# Side-chain changes in a minibinder against methylmalonyl-CoA epimerase

The starting design was an 80-residue helical minibinder whose first two helices lay against the target, methylmalonyl-CoA epimerase from Pseudomonadota. All structures and outcomes here are computed predictions, not laboratory measurements.

Target sequence: MPTRPPTPALPASPPPSPTHMSSSSHSTPRVVSEVALDNSFQGDTIQTCVVTRDMQRTLAGMVKLGIGPWRIYEFGPETCSDMTYRGQPGRYRMKLALAFSGTMMWEVIEPITGPNIYEDFLREHGEGIHHVAQGCNGLPYAERVATYLARGLELIQSGTWQGRVPYAYFGTEGLITTTIEIFDIPADFALPEPLAWYPARP

Starting design: MTEAEKRERVRRVAEAFRRQFENYLANNGQRDSANVLAFYYKVLRAAIKQFGFDDLADELDRAYAEGTPEAMERLFRAID

On helix 1, binder Arg9, Arg12 and Val13 gathered around target Ala150, while binder Gln20 and Asn23 hydrogen-bonded to the backbone of target Gly87. On helix 2, binder Asn35 and Val36 met target loop residues Asp82 and Thr84. Binder Phe39, Val43, Ala46 and Phe51 lined the target helix running from Tyr141 to Ala150. Below, residues belong to the binder unless marked as the target's.

## Trial 1

Asn35Ser + Gln50Arg made predicted binding much weaker than that of the starting design, which remained the current lead. Arg50 formed a salt bridge with target Glu143, but the shorter Ser35 lost the hydrogen bond to target Asp82. The binder also shifted, taking Phe51 off target Ala150. These losses may have outweighed the new charge pair.

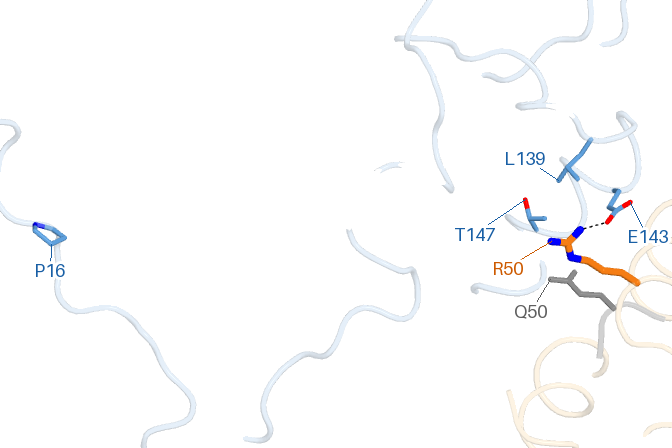
Gln50Arg, with the old side chain in gray, the new one in orange, and target residues including Glu143 and Thr147 in blue. Dashes in these pictures mark polar contacts in a single prediction; the description keeps to bonds found in a majority of the models.

## Trial 2

Arg9Ile + Tyr24Trp + Tyr64Phe scored far below the current lead. Ile9 still rested against target Ala150 but, being uncharged, lost arginine's salt bridge to target Glu34. Positions 24 and 64 had no lasting target contact before or after. In the altered pose, Tyr40 reached target Leu155, while Asn23 and Val43 parted from target Gly87 and Ala142, respectively.

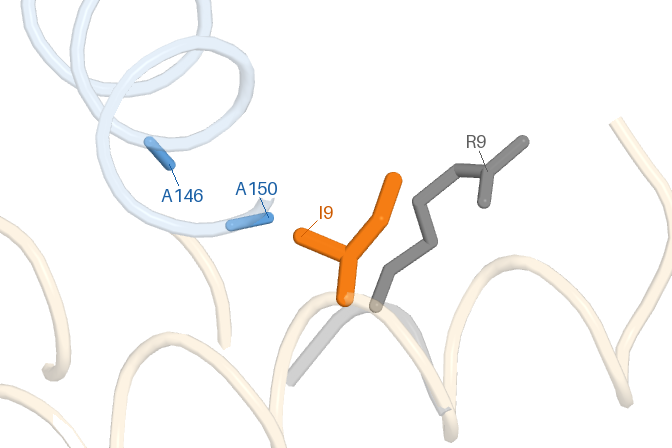
Arg9Ile near target Ala146 and Ala150, with the old binder overlaid on the new pose.

## Trial 3

Lys42Leu + Lys49Glu gave a much poorer predicted binder. Either residue at 42 only grazed target Ala142, and position 49 had no consistent partner, so direct contacts explained little. The reduced positive charge may have contributed to a shift that separated Asn23 from target Gly87 and Phe51 from target Ala150.

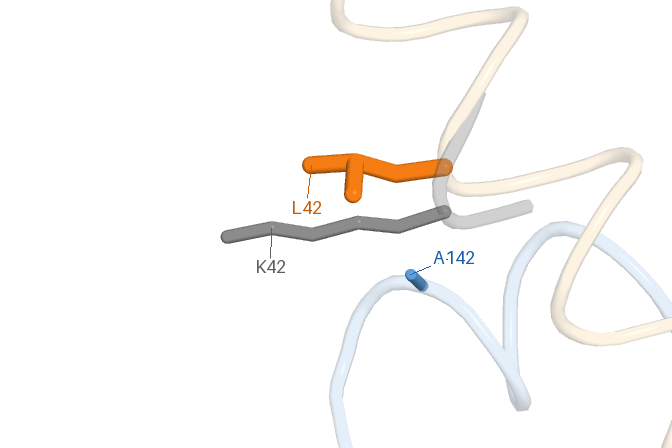
Lys42Leu beside target Ala142.

## Trial 4

With Tyr24Ala + Leu37Ala + Arg45Met, predicted affinity was lower. Of the replaced residues, only Arg45 had even brushed the target, at its Ser13. Nevertheless, the binder moved and again lost the Asn23 hydrogen bond and the Phe51 packing, suggesting an indirect effect on how its helices sat.

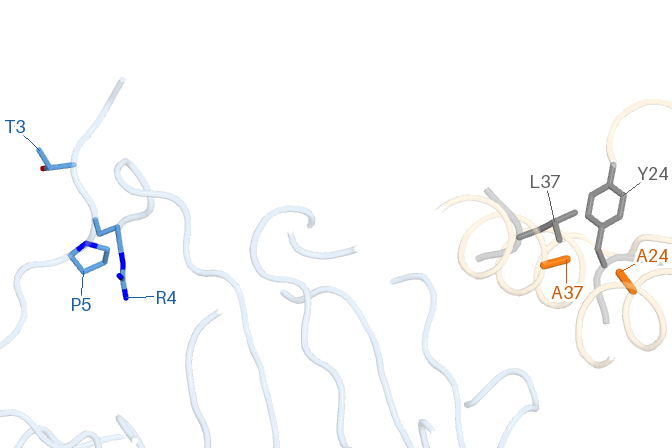
Tyr24Ala + Leu37Ala with target Thr3, Arg4 and Pro5.

## Trial 5

Asp32Gln + Val36Ile made predicted binding stronger, and this design became the current lead. Asp32 had lacked a stable partner, whereas in the adjusted pose Gln32 hydrogen-bonded to the backbone of target Met83 and lay against target Pro89. Ile36 kept valine's contact with target Thr84 and, one carbon larger, also reached target Pro89. Both longer side chains plausibly fitted this loop better, although neither was tested alone here.

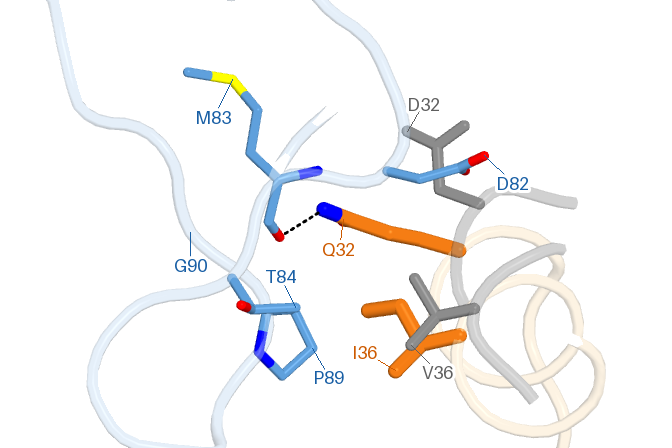
Asp32Gln + Val36Ile with target Asp82, Met83, Thr84, Pro89 and Gly90.

## Trial 6

Arg12Leu + Asn23Tyr + Phe39Ile scored far below the current lead. Leu12 lost the hydrogen bond to the backbone of target Ala150. Tyr23 exchanged hydrogen bonds to target Gly87 and Gln88 for packing against target Pro89, and Ile39 left the patch formed by target Tyr141, Ala142 and Val145. Arg9 picked up a backbone bond to target Ala150, but this apparently could not offset such widespread losses.

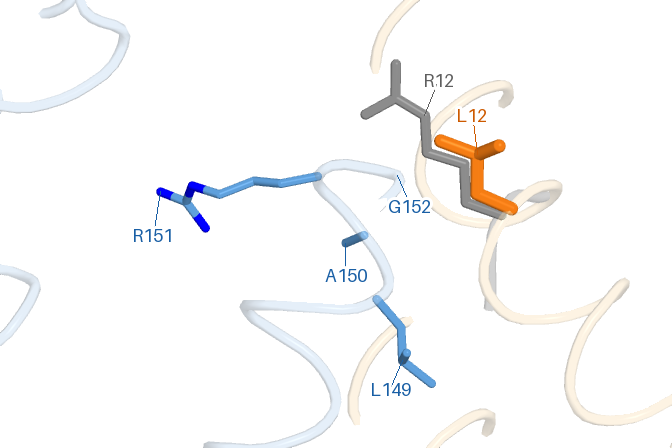
Arg12Leu beside target Leu149, Ala150, Arg151 and Gly152.

## Trial 7

Arg9Gly + Asn28Pro + Tyr40Phe produced a better predicted binder, which became the current lead. Arg9 had been lying near target Arg151, so glycine may have relieved repulsion between positive charges, at the cost of most of its contact with target Ala150. Pro28 made no regular target contact but could have stiffened its loop. Phe40, like tyrosine, only skimmed target Leu149 and Leu155. Elsewhere, Arg19 settled against target Gly87.

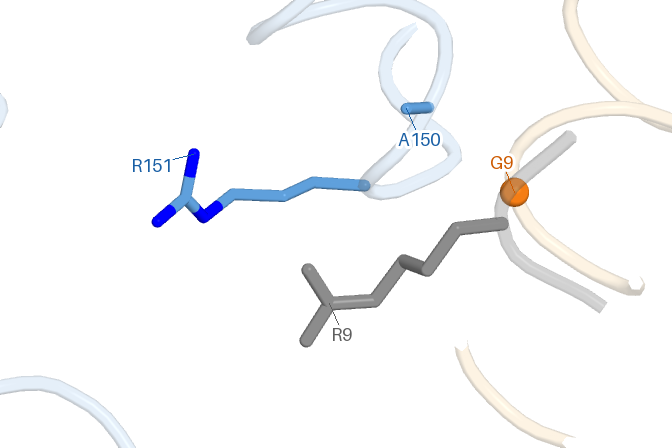
Arg9Gly near target Ala150 and Arg151.

## Trial 8

Arg12Asn + Ala38Gly left predicted affinity about the same and was not kept. Asn12 preserved the backbone hydrogen bond to target Ala150 and packed there instead of against target Arg151 and Gly152. A short amide thus seemed able to stand in for arginine. Position 38 stayed out of the interface.

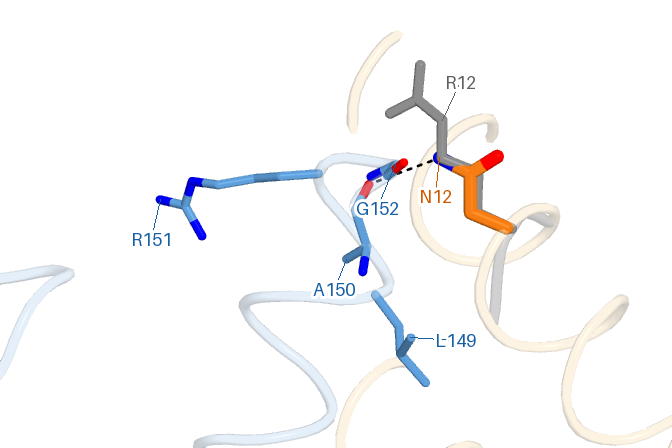
Arg12Asn with target Leu149 through Gly152.

## Trial 9

Arg19His + Phe39Val scored about level with the current lead, which was retained. Val39 touched target Asp82 instead of the helical patch that phenylalanine had covered, and Asn35 lost its hold on that aspartate. Meanwhile, His19 gained hydrogen bonds to target Gly87 and Gln88, as did Gln50 to target Thr147. Gains and losses may have cancelled.

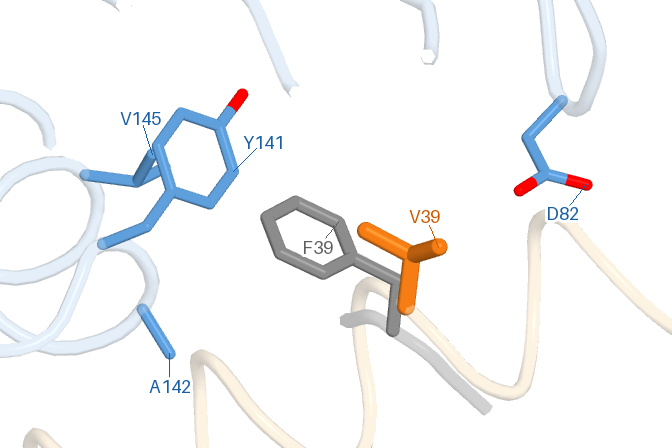
Phe39Val with target Asp82, Tyr141, Ala142 and Val145.

## Trial 10

After Arg12Lys + Phe51Leu, predicted binding was essentially unchanged, and the current lead stayed. Lys12 touched target Gly152 but lacked the hydrogen bond to target Ala150, which the smaller Leu51 scarcely reached. Neither original contact appeared indispensable in this setting.

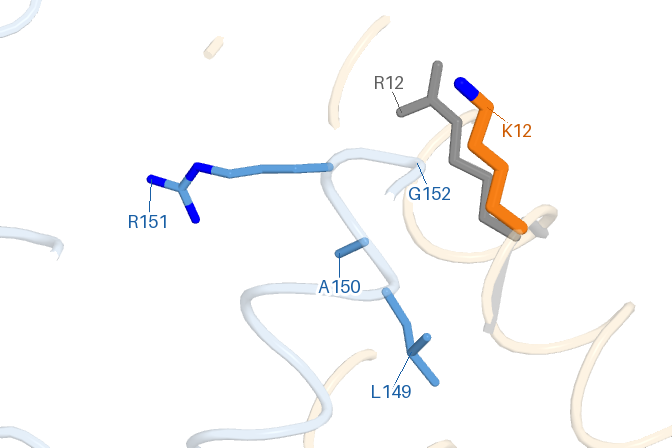
Arg12Lys alongside target Leu149 through Gly152.

## Trial 11

Gly9Arg + Ile36Val, which restored two starting residues, lowered predicted affinity. Arg9 regained its salt bridge to target Glu34, but Val36 fell short of target Pro89, and Gln32 lost a backbone hydrogen bond to target Gly90. A looser fit to the loop was a plausible cause, though the arginine could also have contributed.

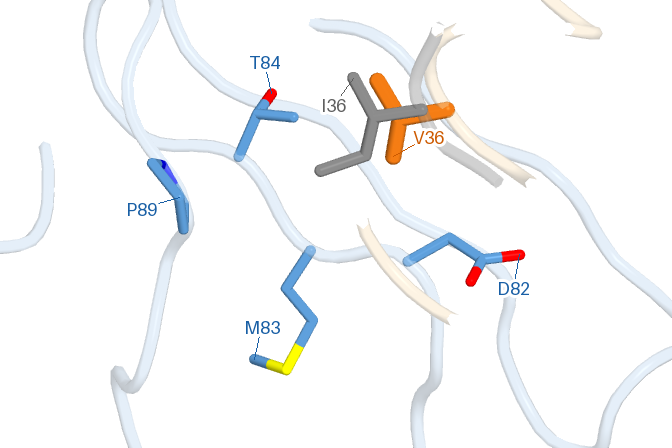
Ile36Val with target Asp82, Met83, Thr84 and Pro89.

## Trial 12

Glu5Phe + Asn35Asp + Ile36Met gave a comparable predicted binder and was not carried forward. Asp35 replaced a hydrogen bond to target Asp82 with a close approach of like charges, and Met36 kept only target Thr84 as a partner. Arg19, Gln20 and Asn23 all lost contacts with target Gly87. New packing, including Phe5 against target Glu34 and Val35, may have compensated.

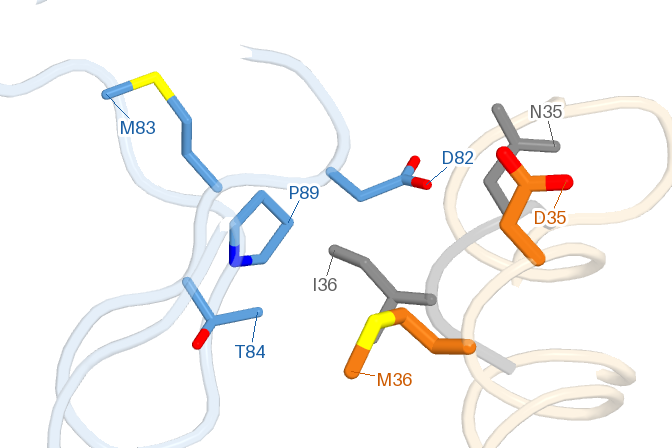
Asn35Asp + Ile36Met near target Asp82, Met83, Thr84 and Pro89.

## Trial 13

With Phe39Tyr + Ala46Val, predicted binding was much weaker. Tyr39 hydrogen-bonded to target Tyr141 but no longer covered target Ala142 and Val145. The bulkier Val46 gained contact with target Ala142 as Val43 lost it. The added hydroxyl, the added bulk or both may have disturbed the close fit between the helices.

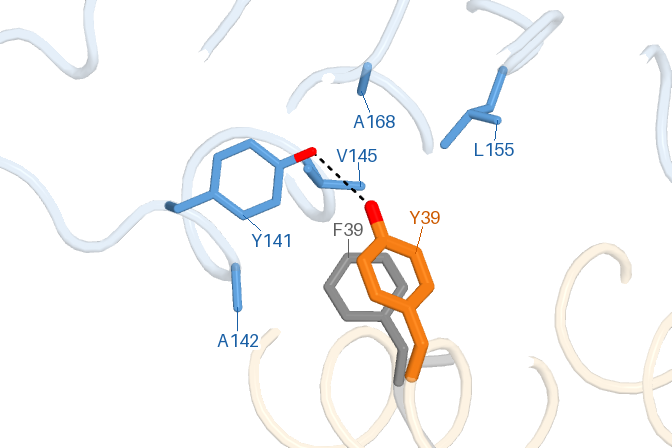
Phe39Tyr among target residues including Tyr141, Ala142 and Val145.

## Trial 14

Arg12Glu + Lys42Arg + Ala46Glu resulted in far lower predicted affinity. The Glu12 carboxylate could not donate a hydrogen bond to the backbone of target Ala150, and Glu46 brought a probably repulsive charge close to target Glu143. The binder repositioned, with Phe21, Tyr24 and Arg42 meeting the target's N-terminal segment and Ile36 leaving target Pro89.

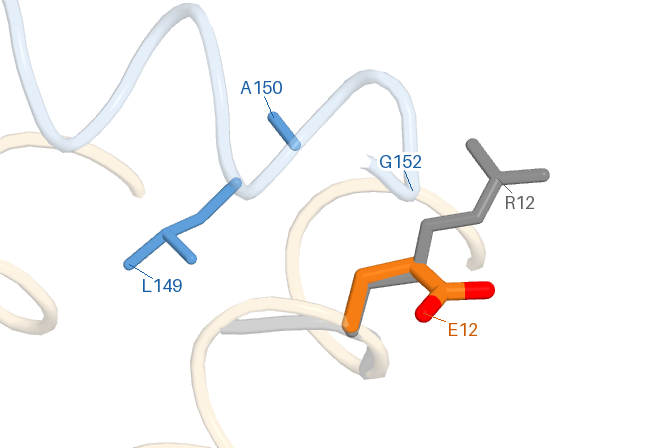
Arg12Glu near target Leu149, Ala150 and Gly152, with the old binder overlaid on the new pose.

## Trial 15

Arg12Asn + Gln30Ser + Glu59Gln scored above the current lead and replaced it. Asn12 kept the backbone hydrogen bond to target Ala150 and packed against that residue, while positions 30 and 59 had no persistent target contact in either form. Because Asn12 had behaved the same way in trial 8 without a gain, the contacts did not explain the improvement.

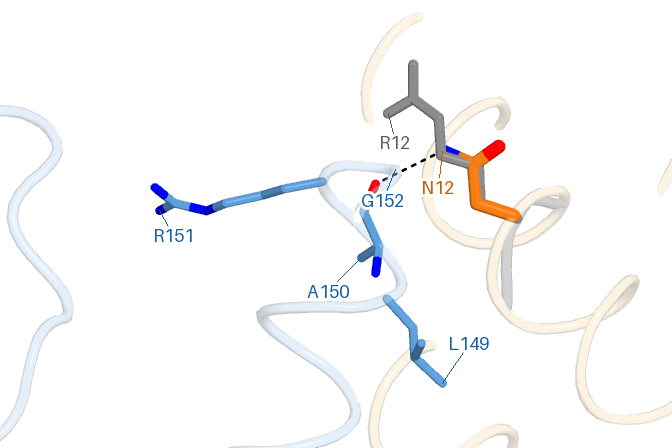
Arg12Asn beside target Leu149, Ala150, Arg151 and Gly152.

## The final design

The design from trial 15 was the best overall and a far better predicted binder than the start. It carried Arg9Gly + Arg12Asn + Asn28Pro + Gln30Ser + Asp32Gln + Val36Ile + Tyr40Phe + Glu59Gln.

Final sequence: MTEAEKREGVRNVAEAFRRQFENYLANPGSRQSANILAFFYKVLRAAIKQFGFDDLADQLDRAYAEGTPEAMERLFRAID

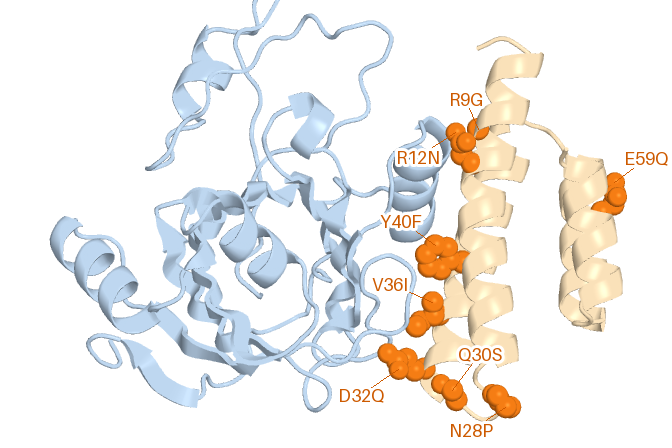
The final complex, with the target in pale blue, the binder in pale orange, and side chains that differ from the start as orange spheres.

## What this target wants from a binder

The predictions favored a binder spanning two surfaces. At the target loop from Asp82 to Gly90, they favored neutral amides (Gln20, Asn23, Gln32 and Asn35) that hydrogen-bond mostly to backbone, together with Ile36 reaching target Pro89. Along the target helix, they favored a nonpolar face of Val13, Phe39, Val43, Phe51 and a small Ala46. Near that helix's end, the preferred combination was glycine at 9 and a hydrogen-bond donor such as asparagine at 12.

Changes to avoid, on these predictions, include leucine or glutamate at 12, serine at 35, isoleucine or tyrosine at 39, and valine or glutamate at 46. Each was tested alongside other changes, so individual blame remains uncertain, and valine at 39 was tolerated when paired with His19. Overall, the predictions favored keeping both surfaces engaged over adding a salt bridge or hydrogen bond at the expense of that fit.